Fitting a minibinder to a SnoaL-like domain

A site that mixes hydrocarbon side chains with polar groups and loop backbone poses a double problem: a binder must displace water from the oily parts without leaving the polar ones short of hydrogen bonds. The target here, a SnoaL-like domain-containing protein from Actinomycetes, presented such a surface to an 89-residue minibinder. All structures were predicted, and every outcome came from comparing modelled interfaces, not from measurement.

Target sequence: MTLDPDAVVRRLQECFNTRQFDQADELHTPNFFSHALGTTGFDAGKSVWRSLVTQFPDIRVVAEDVLVDRDRVAVRSSVEGLPVADGGPSPMMIEIFRIDNGRIAENWAVGTGLPYSAETL

Starting binder: MNLKELIKKAVDDNDLFLIVLKVLIPGNDEMIEEFKKLAKKAKTKKSKEELTEKVLEKVAEVNPFIAMAGFSDDILDKIKKKYKKKKKQ

This is the structural model for those sequences.
Amino acid sequence: MTLDPDAVVRRLQECFNTRQFDQADELHTPNFFSHALGTTGFDAGKSVWRSLVTQFPDIRVVAEDVLVDRDRVAVRSSVEGLPVADGGPSPMMIEIFRIDNGRIAENWAVGTGLPYSAETL
Amino acid sequence: MNLKELIKKAVDDNDLFLIVLKVLIPGNDEMIEEFKKLAKKAKTKKSKEELTEKVLEKVAEVNPFIAMAGFSDDILDKIKKKYKKKKKQ
Repeated sequence: MTLDPDAVVRRLQECFNTRQFDQADELHTPNFFSHALGTTGFDAGKSVWRSLVTQFPDIRVVAEDVLVDRDRVAVRSSVEGLPVADGGPSPMMIEIFRIDNGRIAENWAVGTGLPYSAETL
Repeated sequence: MNLKELIKKAVDDNDLFLIVLKVLIPGNDEMIEEFKKLAKKAKTKKSKEELTEKVLEKVAEVNPFIAMAGFSDDILDKIKKKYKKKKKQ
């Protein structure tokens, strides 16, 4: 059974939210490419997921908008369980996925209000 | 340019590597020094790729959001600006 494009992405978020990281492997094509990381295969993204949960045990993603156009899915998600700076934007991500025969073949991601720091040189 | 490509380029340029590491794993000075030593020893394509993967793994551990969704043109522009300033000195 081949999932609809938006169902694949919602299942991916479910895997993250329930910490079923290995179950997300089957949601990706063998040659899945992450444009943010520059990596092939889901293993690097799974490692990021583990680090996120280790640092933020209550982290959850909530799809706010899911837009489907043919083999592309765009998702605007709020990210819960993170510290929010006073006066700062609420944590959110926008992701674009290309779906190939019911599996994620590549993705792009950007976020705002996320807890990270860049070196202030 | 994506995160892995940036790290890979930086492994071959000590000045760029220091800047990139300080941006991506801030406050990890001991690990930054270790990566700089490894970059000096990495002579083959394979050893450079292995170092790139180790740096990427550390970035995912220290800055998982920058690894996944925080690496932007703004961050890249900041790195480029700092690199240009350093080369003028």

The first mutant, P64Q, was predicted to bind far more weakly than the starting design. Binder Pro64, in helix 5, had rested against target Ser51, Leu52 and Gln55, whereas the mutant could not be placed reliably. A flexible, polar side chain was probably a poor replacement for the compact ring.

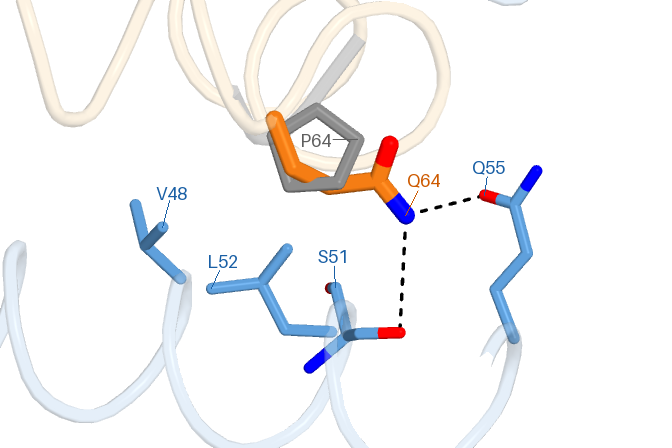
P64Q beside target Val48, Ser51, Leu52 and Gln55, with the old side chain gray, the new one orange and target residues blue. Throughout, dashed lines are the polar contacts of just the one model drawn; some don't hold up in repeat predictions, and the text doesn't count them.

With L3E, predicted affinity decreased sharply. Leu3, in binder helix 1, had lain against target Leu37 and shared a backbone hydrogen bond with target Ala36. No dependable binding mode remained, plausibly because a carboxylate could not reproduce leucine's nonpolar fit.

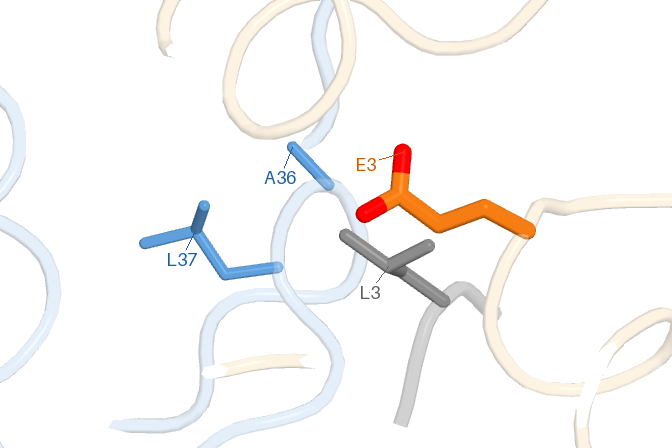
L3E with target Ala36 and Leu37.

L56I was computed to be unfavorable. Leu56, in binder helix 4, had grazed target Leu37 and Thr39. Isoleucine settled against Thr39, and binder Ala67 gained contact with target Leu37 and Val48. These gains did not explain the decline.

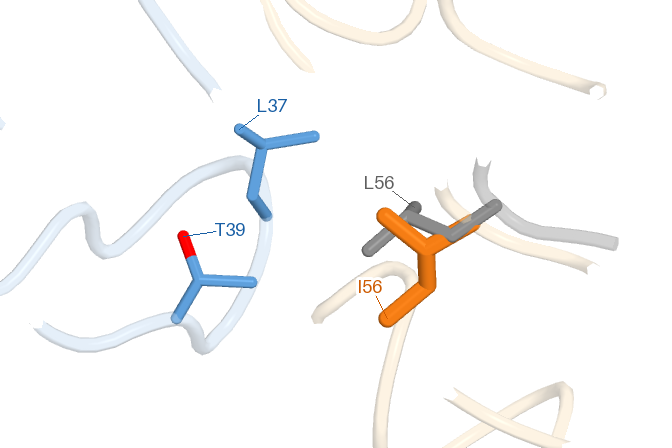
L56I with target Leu37 and Thr39.

V23N/G70F/K82Y was predicted to bind much more weakly. Binder Val23 had lightly touched target Ser117 and Ala118, binder Gly70 had skimmed target Tyr116, and binder Lys82 had leaned on target Leu121. All three substitutions thus faced the target's C-terminal stretch, but the resulting complex was uncertain and none could be blamed individually.

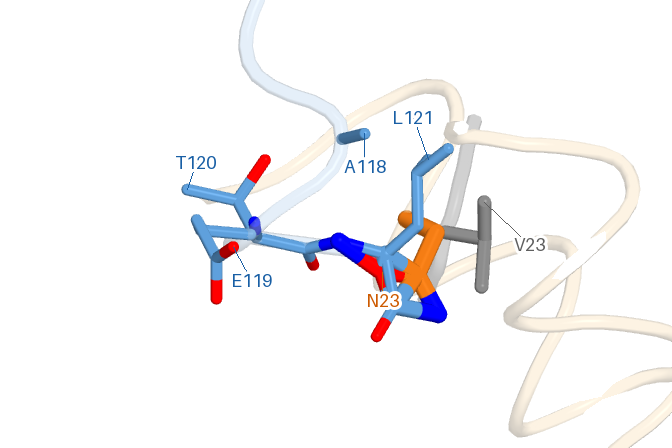
V23N with target Ala118, Glu119, Thr120 and Leu121.

For F65Y, the computed effect was strongly unfavorable. Phe65, in binder helix 5, had occupied a pocket lined by target Leu52, Phe56, Ile59, Leu82, Leu114, Pro115 and Tyr116. Tyrosine added only a hydroxyl, yet no trustworthy pose emerged, suggesting that the pocket lacked either room or a hydrogen-bonding partner for it.

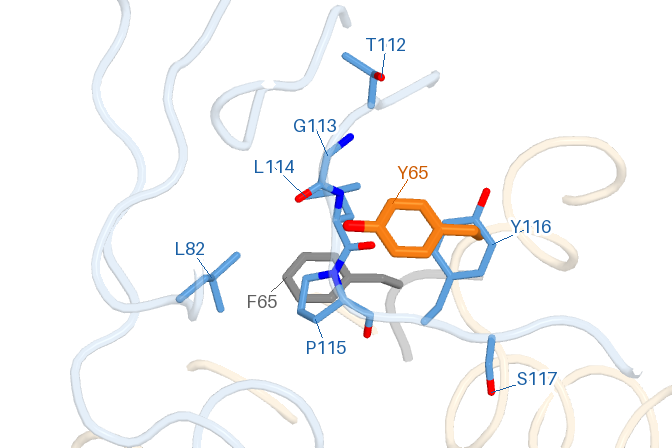
F65Y laid onto the earlier design's pose, with target Leu82, Leu114, Pro115 and Tyr116 among the residues drawn.

N63Y/A67L/K82F greatly decreased predicted affinity. Binder Asn63 had hydrogen-bonded to the backbone of target Ser117, binder Ala67 had brushed target Ala36, Leu37 and Val48, and binder Lys82 had met target Leu121. The mutant had no reliable placement. Bulkier side chains may have crowded the interface, although their effects were not separated.

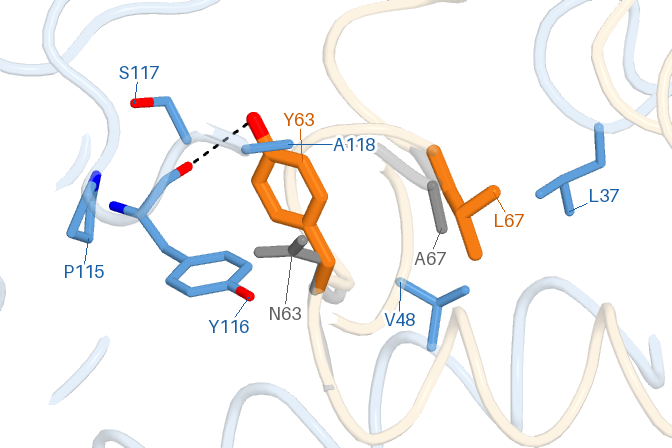
N63Y/A67L with target Leu37, Val48 and Pro115 through Ala118.

F65L was predicted to bind far more tightly and became the running best. Binder Leu65 retained target Leu52, Phe56, Leu82, Pro115 and Tyr116 as partners while giving up Ile59 and Leu114. Meanwhile binder Met68 reached target Leu114, binder Ala67 met target Val48, and binder Pro26 met target Glu119. The smaller, still hydrophobic side chain may have let its neighbors seat better, a reminder to judge a residue by the whole interface as well as by its own contacts.

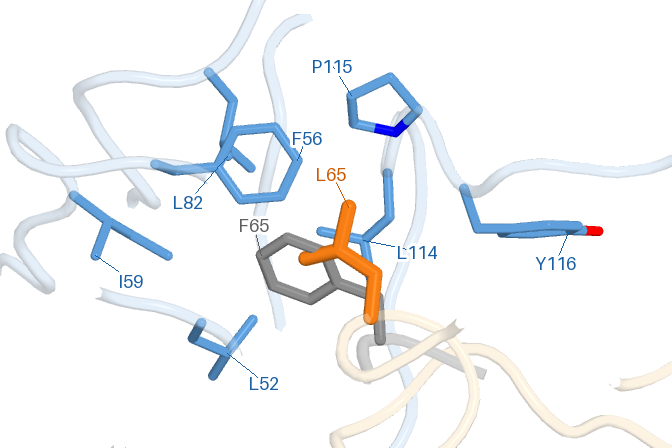
F65L with target Leu52, Phe56, Ile59, Leu82, Leu114, Pro115 and Tyr116.

G27N left predicted affinity essentially unchanged and was not kept. Gly27, in a binder loop, had made no lasting contact. Asparagine only skimmed target Glu119, while binder Pro26 lost target Ala118, apparently a minor exchange at the rim.

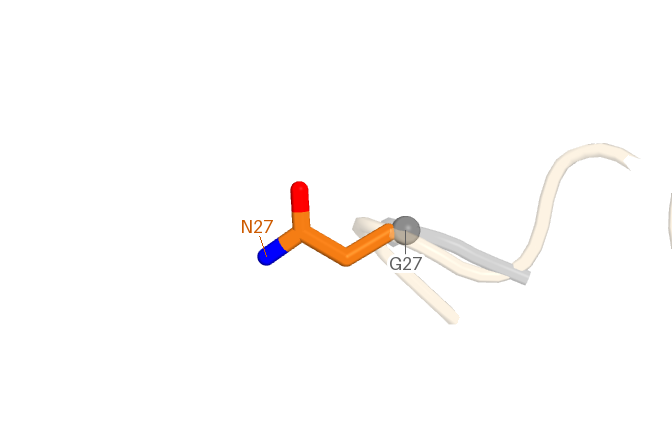
G27N, with no target residue near enough to be drawn.

The mutant V23W/P26H/V62S was computed to be unfavorable. Binder Trp23 engaged target Leu121 more fully than valine had and hydrogen-bonded to the backbone of target Glu119. However, binder His26 kept only a trace of proline's contact with target Ser117 through Glu119, and binder Ser62 lost valine's backbone hydrogen bond to target Gln55. Among other shifts, binder Leu65 gained target Leu114 but left Phe56 and Leu82. The gains at the edge seemingly failed to repay these losses.

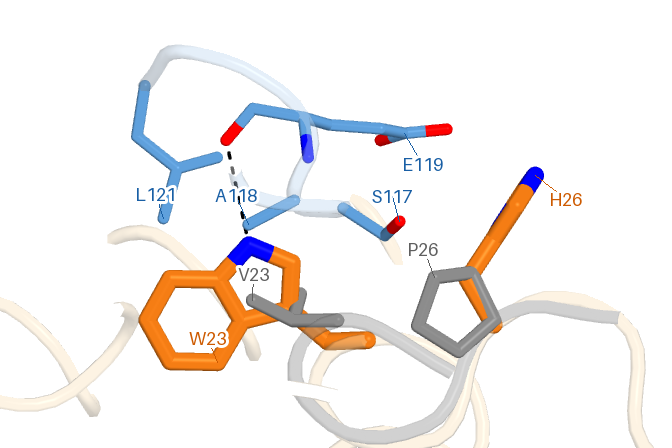
V23W/P26H with target Ser117, Ala118, Glu119 and Leu121.

With I79Q, predicted affinity decreased. Ile79, in binder helix 6, had no steady partner on the target, and glutamine only just reached target Leu121. Binder Ala69 nevertheless lost target Met93 and Val110, hinting that the isoleucine supported the interface indirectly, through the binder's own fold.

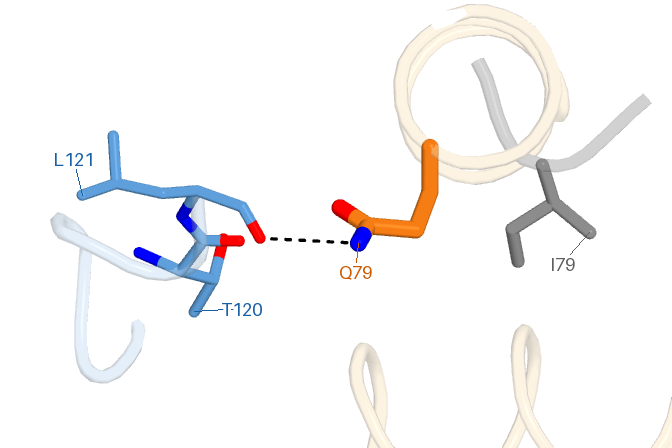
I79Q with target Thr120 and Leu121, the old binder laid onto the new pose.

P64I was predicted to bind far more weakly. Proline's fit against target Ser51, Leu52 and Gln55 again gave way to an uncertain complex. Since a hydrophobic replacement fared like a polar one, the likelier requirement was proline's compact shape or its restraint of the backbone at the start of the helix.

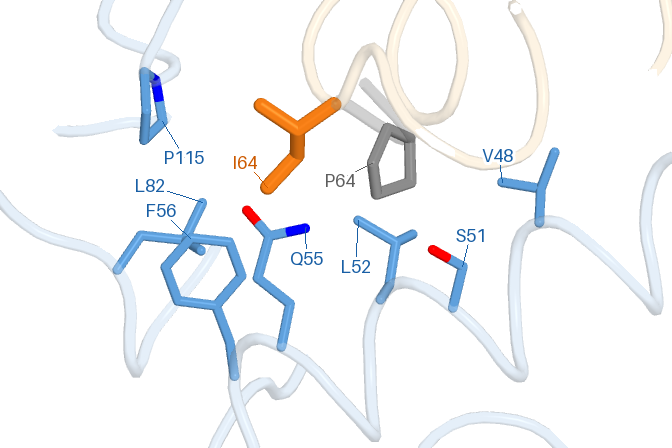
P64I with target Val48, Ser51, Leu52, Gln55, Phe56, Leu82 and Pro115.

The substitution L3I was computed to be strongly unfavorable. Binder Ile3 still touched target Leu37, but the backbone hydrogen bond to target Ala36 disappeared. Despite some new contacts elsewhere, binder Ala67 lost target Val48, and binder Ala69 lost target Met93 and Val110. Isoleucine branches closer to the backbone than leucine, which may have disturbed the pairing of the chains. Hydrophobicity alone appeared insufficient here.

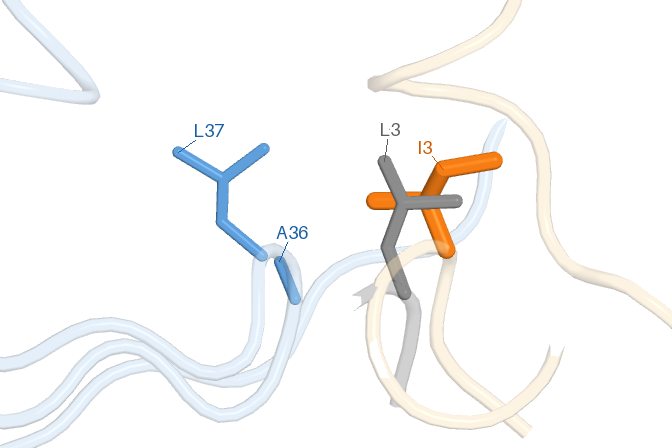
L3I with target Ala36 and Leu37.

A60I increased predicted affinity and joined F65L in the running best. Ala60, in binder helix 4, had offered only a backbone hydrogen bond to target Ser51. Isoleucine preserved that bond and extended to Ser47 and Val48 on the target helix, probably covering surface that a methyl group was too short to reach.

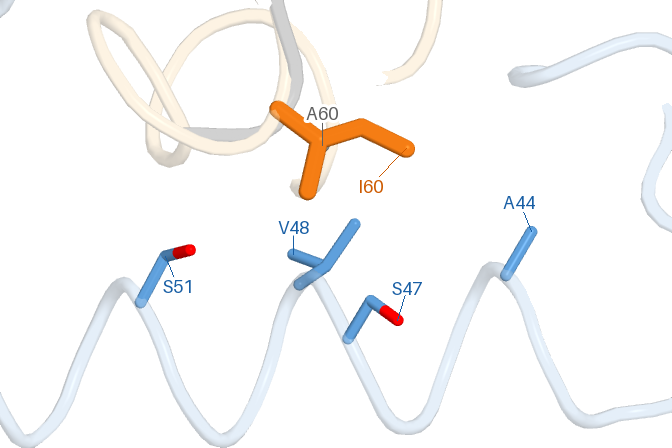
A60I with target Ala44, Ser47, Val48 and Ser51.

The reversion L65F was computed to be roughly neutral, so leucine stayed. Phenylalanine regained target Ile59 and Leu114 but lost Phe56. Binder Met68 traded target Leu52 for Ala109 and Val110, and binder Ala67 traded target Val48 for Ala36. Leucine's large earlier advantage did not recur with binder Ile60 present, so the preference in this pocket seemed to depend on the surrounding design.

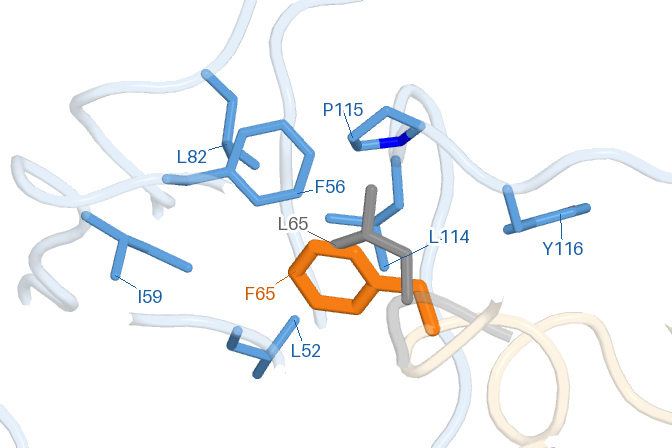
L65F with target Leu52, Phe56, Ile59, Leu82, Leu114, Pro115 and Tyr116.

N2V/I60A/L65F was predicted to bind much more weakly. Binder Phe65 still filled the pocket, but binder Ala60 no longer reached target Ser47 and Val48. Binder Val2 made only glancing contact where asparagine had rested on target Leu37 and Gly38, and binder Leu3 and Lys4 lost their backbone hydrogen bonds to that loop. Undoing both earlier gains and loosening the N-terminus probably each contributed, though N2V was never tested alone.

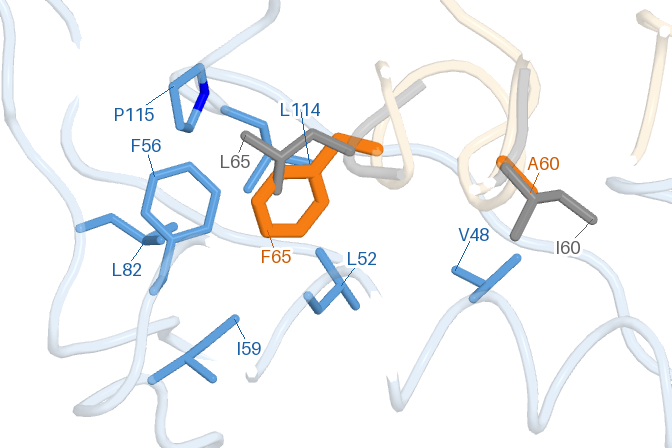
I60A/L65F with target Val48, Leu52, Phe56, Ile59, Leu82, Leu114 and Pro115.

N63Q/F71P/D74E was computed to be favorable, and all three substitutions entered the running best. Binder Gln63 gave up asparagine's hydrogen bond to the target Ser117 backbone and only brushed target Gln55, Tyr116 and Ser117. Binder Pro71 grazed target Ala36, where phenylalanine had made no steady contact, and binder position 74 remained disengaged. Elsewhere, binder Ile60 gained target Leu37. Proline might have stiffened its loop, and glutamate generally suits a helix better than aspartate, but no single substitution could be credited.

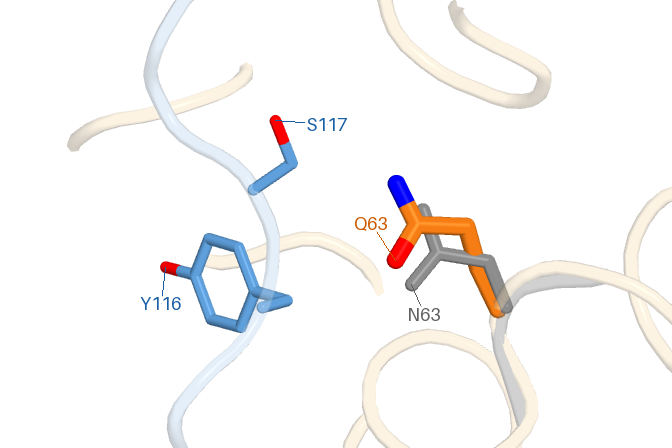
N63Q with target Tyr116 and Ser117.

With I60Q, predicted affinity decreased steeply. Binder Ile60 had bridged target Leu37, Ser47 and Val48. In the mutant the binder shifted, with Gln60 lying against target Tyr116 and hydrogen-bonding to the backbone of target Leu114. Binder Leu65, Ile75 and Lys78 lost target Leu82, Tyr116 and Leu121, respectively. The amide presumably suited the largely nonpolar patch poorly, and its new hydrogen bond did not compensate.

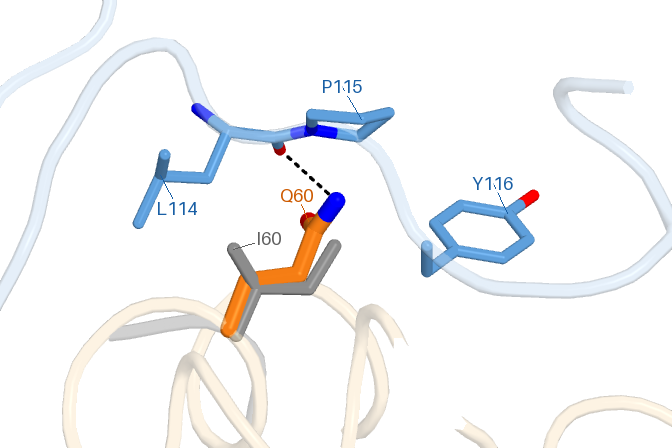
I60Q with target Leu114, Pro115 and Tyr116, the old binder laid onto the new pose.

The best design overall carried A60I/N63Q/F65L/F71P/D74E. It was predicted to bind far more tightly than the starting design, and its interface was modelled with confidence.

Final binder: MNLKELIKKAVDDNDLFLIVLKVLIPGNDEMIEEFKKLAKKAKTKKSKEELTEKVLEKVIEVQPLIAMAGPSDEILDKIKKKYKKKKKQ

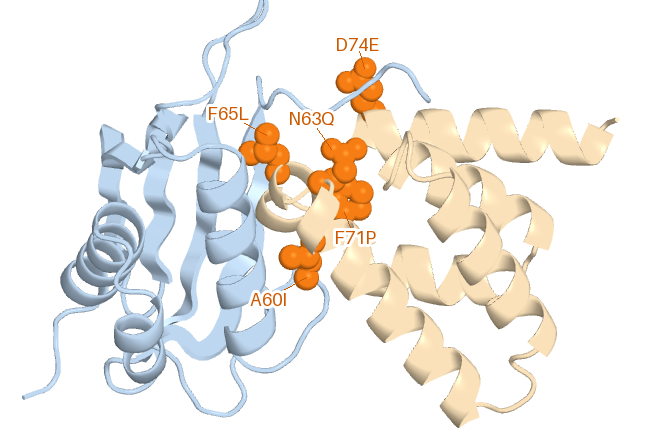
The whole final complex, with the target pale blue, the binder pale orange and side chains that differ from the start as orange spheres.

For this target, the predictions favored a hydrophobic center built on binder helix 5: proline at 64 against the target helix, and a nonpolar side chain at 65 in the pocket formed by target Leu52, Phe56, Leu82 and Pro115. Leucine was the safer choice at 65, although phenylalanine matched it alongside binder Ile60. That isoleucine, covering target Leu37, Ser47 and Val48, was preferred to both alanine and glutamine. Binder Ile66, Ala67, Met68 and Ala69 completed the center against target Tyr116, Val48 and Met93, though none was varied alone.

At the edges, the predictions favored leucine at binder position 3, with the N-terminal backbone bonded to target Ala36 and Leu37. The best model also held backbone hydrogen bonds from binder helix 4 to target Ser51 and Gln55, and laid binder helix 6 along target Tyr116 and Leu121. The computed outcomes argued against replacing binder Pro64, placing polar groups at binder positions 3, 60, 65 or 79, and assuming that isoleucine can stand in for leucine.